Edits to a nanobody against a Thermoprotei small nuclear ribonucleoprotein

Target, a small nuclear ribonucleoprotein from Thermoprotei (possibly one domain of it): MSGENKTISPMKYLRDALNAQVYVRLKDGSEFVGILKMTDSTMNLILEDSIEVKDGKQVVAKIGKILIRGSMIQYISFTPEIAAGEAIGK

Starting nanobody, numbered sequentially along the chain: QVQLQESGGGLVQAGGSLRLSCAASGSDVEFLTSTWYRQAPGKQREWVATMLIGGTTRYASSVEGRFTLSRDNAKNTVYLQMNSLKPEDTAVYYCNLRLVVEEYWGQGTQVTVSS

This is the structural model for those sequences.
């Protein structure tokens, strides 16, 4: 894609992470890890198999399915293993 | 912290099977991303397979259908079952466990497939 920095929506990167594991930090400081199943143009997310963590390392709670409103998100982080989101068998 | 111990490597004839183990302590493997990589002499390390949190598995095309990840939560161990081994599977296999931003690597276990 050579329209590079002018036309690429940050949302394309997020949509490319569908079915990948993501880490989400919210503006209130809470942190979640889960499998990204849905995102939309306002960055609402549905995560499945999610857990709440503290300080990036302590499991606080097993959550399961959660909707995160885009307005609450401070940032989303991806890992290299998850970013190998090319079609690999199920 | 999270620590791991790999095992299960060895010498096997082509067409044979091996099961690699990655035993963890310090956190439950259910909440870790578990990845196997391999590196043959003179080549770059290559991704083999990943188990995401929740148990979903993904495989490199070169091993799909032959290799299977599984997990035993009671033993806190992830397994890589390798069937129908080929000489090109010869490599040192590394287990990587990730807890959010931190990764932990094993020392590697040698797999040698003779023809």
């Amino acid at each position: 894609m050579s329209g590079e920095n002018k036309t690429i929506s940050p949302m394309k990167y997020l949509r490319d992470a569908l079915n990948a594991q993501v880490y989400v930090r919210l503006k209130d400081g809470s942190e979640f890890v889960g499998i990204l199943k849905m995102t939309d143009s306002t960055m609402n997310l549905i995560l499945e198999d999610s857990i709440e963590v503290k300080d990036g390392k302590q499991v606080v709670a097993k959550i399961g399915k959660i909707l995160i409103r885009g307005s609450m998100i401070q940032y989303i982080s991806f890992t290299p293993e998850i970013a190998a989101g090319e079609a690999i068998g199920k | 912290q999270v620590q791991l111990q790999e095992s299960g490597g060895g010498l096997v004839q082509a067409g044979g099977s091996l099961r690699l183990s990655c035993a963890a302590s310090g956190s439950d493997v259910e909440f870790l991303t578990s990845t196997w990589y391999r590196q043959a002499p003179g080549k770059q390390r290559e991704w083999v397979a990943t188990m995401l949190i929740g148990g979903t598995t993904r495989y490199a095309s070169s091993v799909e259908g032959r290799f299977t990840l599984s997990r035993d939560n009671a033993k806190n161990t992830v397994y890589l079952q390798m069937n129908s081994l080929k000489p090109e599977d010869t490599a040192v296999y590394y287990c990587n466990l990730r807890l959010v931003v931190e990764e932990y690597w094993g020392q590697g276990t040698q797999v040698t497939v003779s023809s």

All structures and binding outcomes here are computed predictions, and none was measured in an experiment.

1. The first mutant carried I53E in CDR2. In the starting nanobody, which served as the reference, I53 lay against target Q21 and V33 and hydrogen-bonded to Q21 through its backbone. The edit was predicted to weaken binding and was dropped. The mutant could not be placed on the target with confidence, probably because a charged carboxylate is poorly suited to the nonpolar surface of V33.

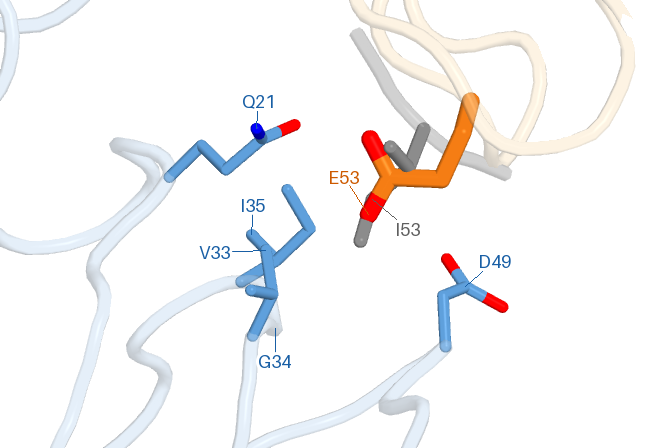
I53E overlaid on the reference pose near target Q21, V33 and I35, with the old side chain in gray, the new one in orange and target residues in blue. The close-ups each come from a single predicted structure, whose polar contacts are dashed; only those that persist from model to model count as bonds in the text.

2. L52Y changed the neighboring CDR2 residue, a leucine that touched target I35. The modelled interface improved, and this mutant became the reference. Y52 kept the I35 contact, reached target A20 and Q21, and hydrogen-bonded to target E81. The pose also shifted, bringing nanobody W47 against target E81, I53 against target I51, and Y59 into a backbone hydrogen bond with target G89. Tyrosine seems to suit this site because its ring covers more surface while its hydroxyl reaches an acidic partner.

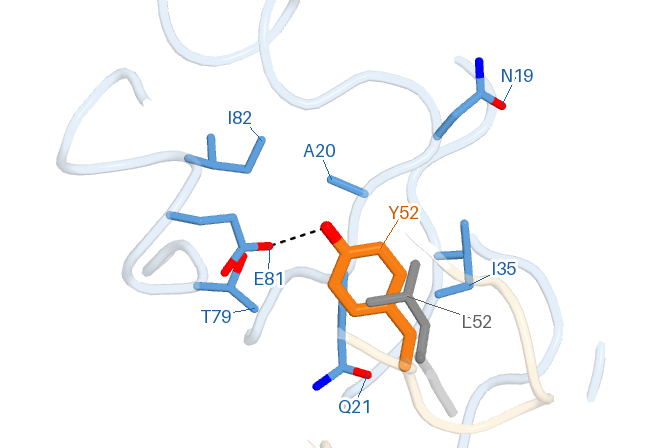
L52Y beside target A20, Q21, I35 and E81.

3. R58K shortened a CDR2 side chain that hydrogen-bonded to the backbone of target L18 and N19 and rested on N19 and I88. Predicted binding was essentially unchanged, so the reference stayed. K58 touched target A20 instead. Nanobody Y59 and S61 lost their backbone hydrogen bonds to target G89 and A87, while W47 moved from target I88 to A87 and T50 met target E81. The gains and losses apparently balanced.

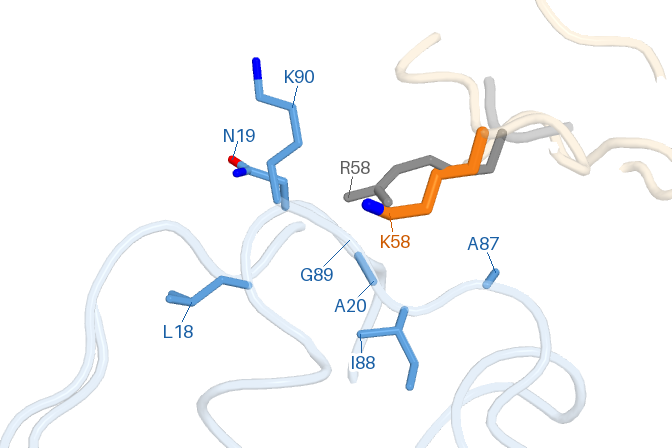
R58K with target L18, N19, A20 and I88.

4. Y52L+E102G paired a CDR2 edit with one in CDR3. Y52 had touched target A20, Q21, I35 and E81, and E102 had lain against target K57. This mutant was expected to be a much weaker binder and was discarded. It had no reliable pose. Leucine cannot make the tyrosine's hydrogen bond, and glycine offers K57 no side chain, but the pair did not show how much each loss mattered.

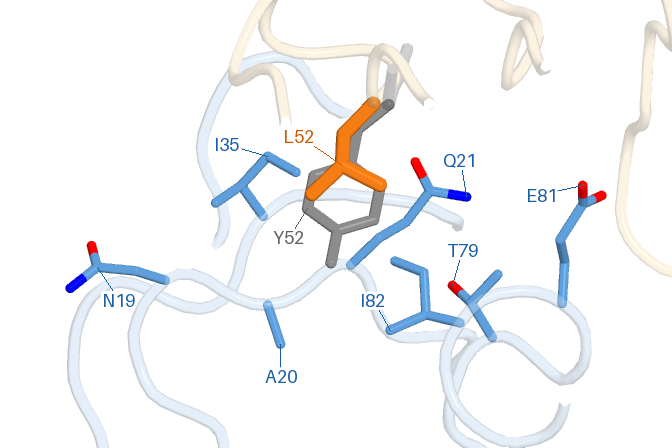
The Y52L edit of the pair, near target A20, Q21, I35 and E81.

5. G54S added a side chain in CDR2, where the glycine only grazed target D49. The edit was predicted to strengthen binding and joined Y52 in the reference. S54 rested against target I35 and D49, although nanobody I53 lost its contact with target V33. A small polar side chain plausibly filled spare room between a hydrophobic residue and an acidic one.

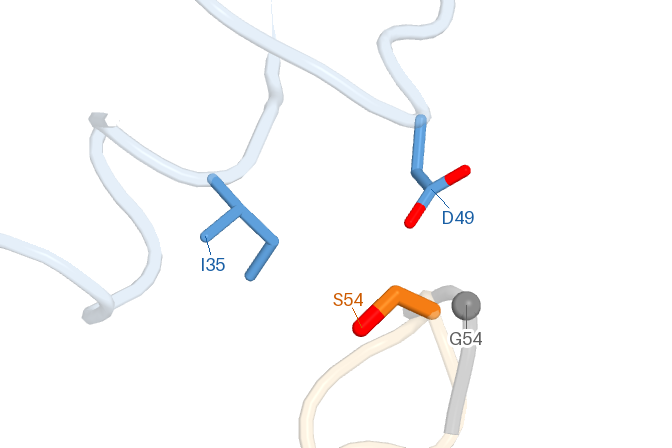
G54S next to target I35 and D49.

6. Y52W enlarged the aromatic residue that now touched target A20, Q21, I35 and T79 and hydrogen-bonded to E81. The modelled interface deteriorated, and tyrosine was retained. W52 still covered A20, Q21 and I35 and added target I82, but lost T79 and the bond to E81. Nanobody W47 and R58 left target I88, and Y59 lost its bond to target G89. Contacts gained by nanobody I53 with target V33 and by V101 with target G56 did not compensate. The extra bulk was probably a poor substitute for a well-placed hydroxyl.

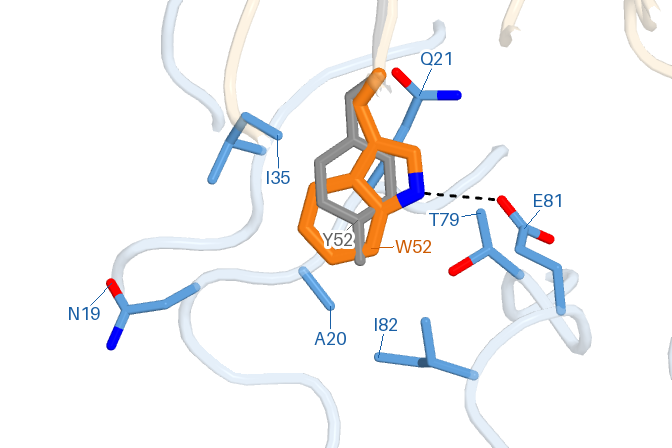
Y52W among target A20, Q21, I35, T79, E81 and I82.

7. R98E reversed a charge in CDR3. The arginine lay against target P80 and, in the starting design, had formed a salt bridge with target E81. Binding was predicted to weaken sharply, so R98 stayed. No dependable pose emerged. A likely cause was repulsion between the new glutamate and the target's nearby E81.

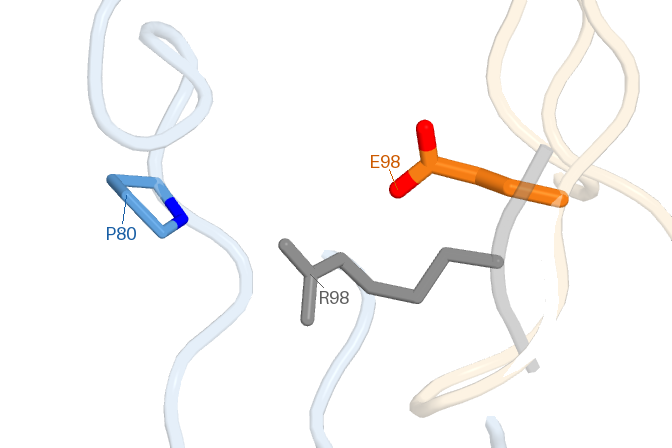
R98E beside target P80.

8. T33S+Y52L altered two residues that shared target Q21. T33, in CDR1, hydrogen-bonded to it, while Y52 touched it along with target A20, I35, T79 and E81. The modelled interface deteriorated greatly, and neither edit was kept. The mutant's placement on the target was uncertain. Y52L had now appeared in two much weaker predictions, which cast suspicion on it, though T33S could also have contributed.

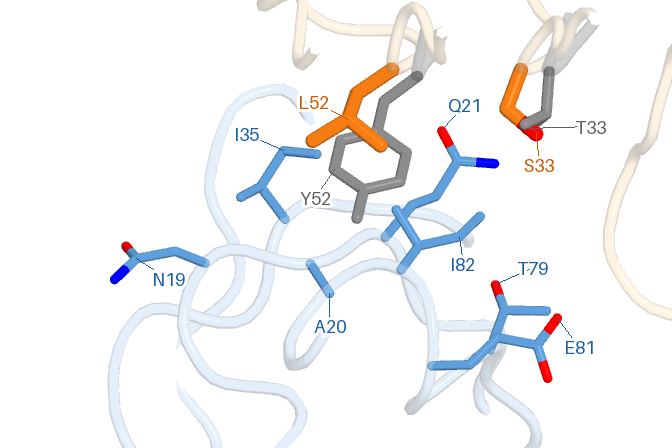
Y52L+T33S, viewed around target A20, Q21, I35 and E81.

9. E102Y put an aromatic ring in place of the CDR3 glutamate, which in this reference both touched target K57 and formed a salt bridge with it. The result was expected to be a far weaker binder, and the reference was unchanged. The model found no convincing pose. Tyrosine cannot pair its charge with a lysine as glutamate does, which suggests that the acid mattered here.

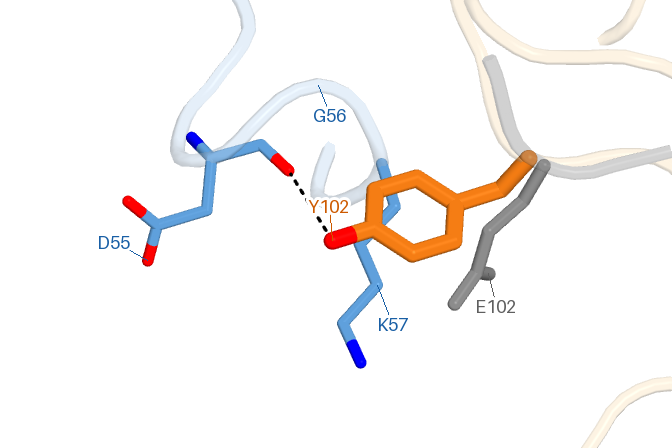
E102Y near target G56 and K57.

10. T33N+E102D exchanged two polar residues for others of similar character. T33 had hydrogen-bonded to target Q21, and E102 had formed the salt bridge with target K57. Together the edits were predicted to strengthen binding, and both entered the reference. N33 kept the hydrogen bond and D102 kept the salt bridge. Nanobody L99 traded target G56 for V33, and I53 no longer packed against target Q21. The new side chains may have held the same partners with better geometry, but neither could be credited alone.

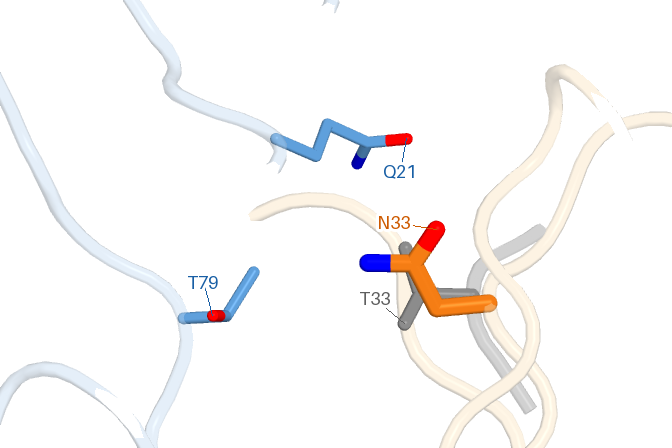
The T33N edit of the pair, with target Q21 and T79.

11. Y52T placed a small hydroxyl-bearing residue where the tyrosine spanned target A20, Q21, I35 and T79 and bonded to E81. Predicted binding weakened greatly, and the edit was rejected. The mutant had no trustworthy pose. Threonine is presumably too short either to cover that surface or to bring its hydroxyl to E81.

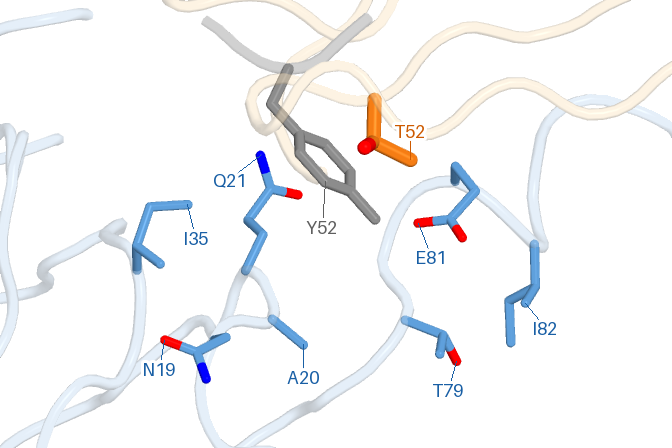
Y52T facing target A20, Q21, I35, T79 and E81.

12. V29F enlarged a CDR1 residue that had no consistent contact with the target. The modelled interface deteriorated markedly, so valine remained. F29 made no consistent contact either, leaving the result unexplained by contacts. One possibility is that the large ring disturbed the shape of CDR1.

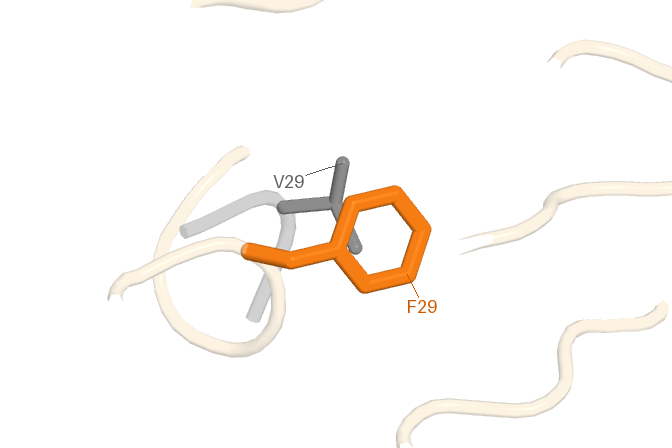
V29F, with no target residue close enough to be drawn.

13. N33S shortened the CDR1 residue that hydrogen-bonded to target Q21. This mutant was expected to be a weaker binder and was set aside. S33 only brushed Q21. Nanobody L99 lost its packing against target V33 and S61 against target A87, while I53 regained its packing against Q21. Since both threonine and asparagine had made the hydrogen bond, serine may have lacked the methyl group that orients the first and the reach of the second.

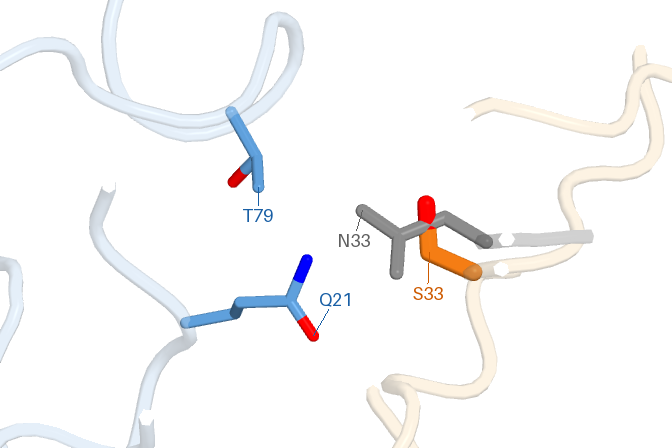
N33S near target Q21 and T79.

14. R58K was tested on the current reference, where the arginine hydrogen-bonded to the backbone of target N19 and touched target I88. The modelled interface was about as good as before, and R58 was kept. K58 bonded to the backbone of target N19 and K90 and touched A20 and K90. As in mutant 3, nanobody W47 moved from target I88 to A87, T50 met target E81, and Y59 and S61 lost their backbone bonds. Either basic residue appeared workable, each with its own set of contacts.

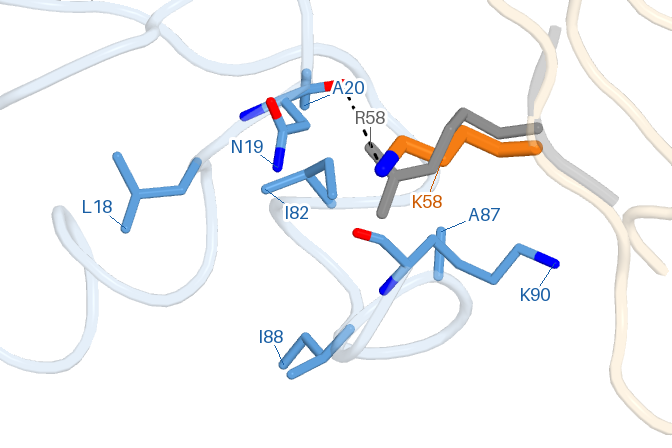
R58K with target N19, A20, I88 and K90.

15. V29F+R58K combined two earlier edits, one at a valine with no regular target contact and one at the arginine that engaged target N19 and I88. The pair was predicted to weaken binding substantially and was not carried forward. F29 again found no lasting partner. K58 touched target A20 and K90 and bonded to the K90 backbone, the neighboring contacts rearranged as in mutant 14, and nanobody F31 gained target I51. On this same reference R58K alone had been neutral and V29F alone very unfavorable, so V29F was the likely cause.

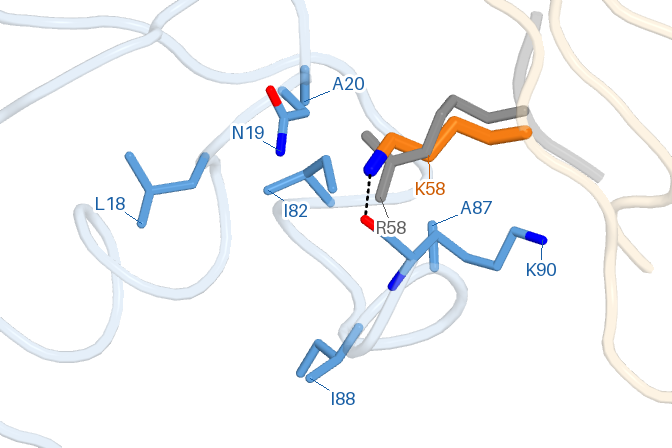
The R58K edit of the pair, near target N19, A20, I88 and K90.

16. L32K introduced a charge at a CDR1 leucine that did not regularly touch the target. The mutant was expected to be a much weaker binder, and L32 stayed. No confident placement was obtained, and no lost contact at this position could account for that. The leucine may help support the loop between nanobody F31 and N33, both of which touched the target.

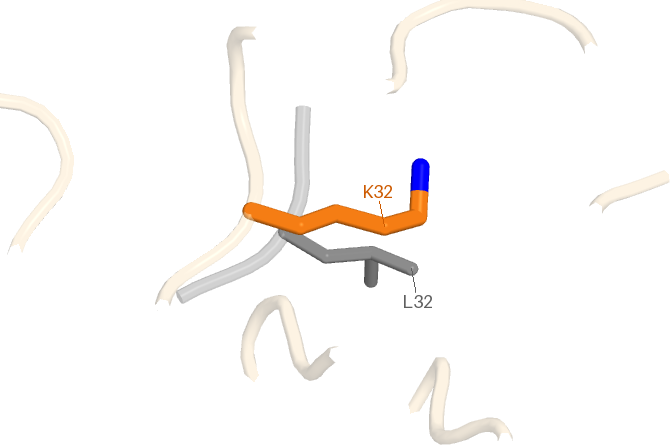
L32K, with no target residue within drawing distance.

17. Y52L, on its own, restored the starting residue where the tyrosine touched target A20, Q21, I35 and T79 and bonded to E81. The modelled interface deteriorated severely, and the reference stood. The mutant lacked a reliable pose, even though the starting design had bound in the model with leucine here. The other retained edits evidently could not make up for the tyrosine, whose loss may also have been enough to explain mutants 4 and 8.

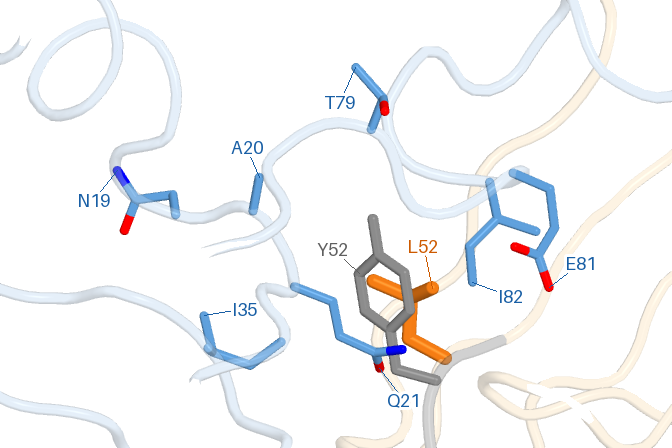
Y52L alone, among target A20, Q21, I35, T79 and E81.

The best design overall was mutant 10, carrying T33N+L52Y+G54S+E102D. It was predicted to bind far more strongly than the starting nanobody, with moderate confidence in its modelled interface.

Final sequence: QVQLQESGGGLVQAGGSLRLSCAASGSDVEFLNSTWYRQAPGKQREWVATMYISGTTRYASSVEGRFTLSRDNAKNTVYLQMNSLKPEDTAVYYCNLRLVVDEYWGQGTQVTVSS

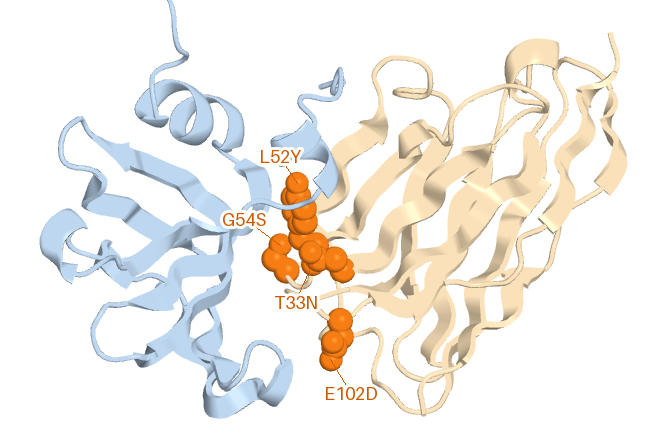
The whole final complex, with the target in pale blue, the nanobody in pale orange and the side chains that differ from the start as orange spheres.

Against this target, the predictions favored above all a tyrosine at nanobody position 52, covering target A20, Q21, I35 and T79 and hydrogen-bonding to E81. Tryptophan was less favorable, and leucine and threonine much less so. Beside it, they favored a hydrophobic residue at 53 for target V33 and I51, and serine over glycine at 54 for target I35 and D49. Position 33 did best with a side chain that could hydrogen-bond to target Q21, asparagine or threonine rather than serine. In CDR3, the predictions favored an acid at 102 to pair with target K57 and arginine at 98 near target P80 and E81. Position 58 accepted arginine or lysine.

The final model also placed nanobody W47, Y59, S61 and E64 along target E86 to K90, F31 on target V59 and K62, L99 on target V33 and K57, and V100 on target Y23 and G56, though none of these positions was edited. The predictions argued against glutamate at 53 or 98 and against tyrosine in place of the acid at 102. They also disfavored a bulky ring at 29 and a positive charge at 32, two CDR1 positions that mattered despite having no consistent contact with the target.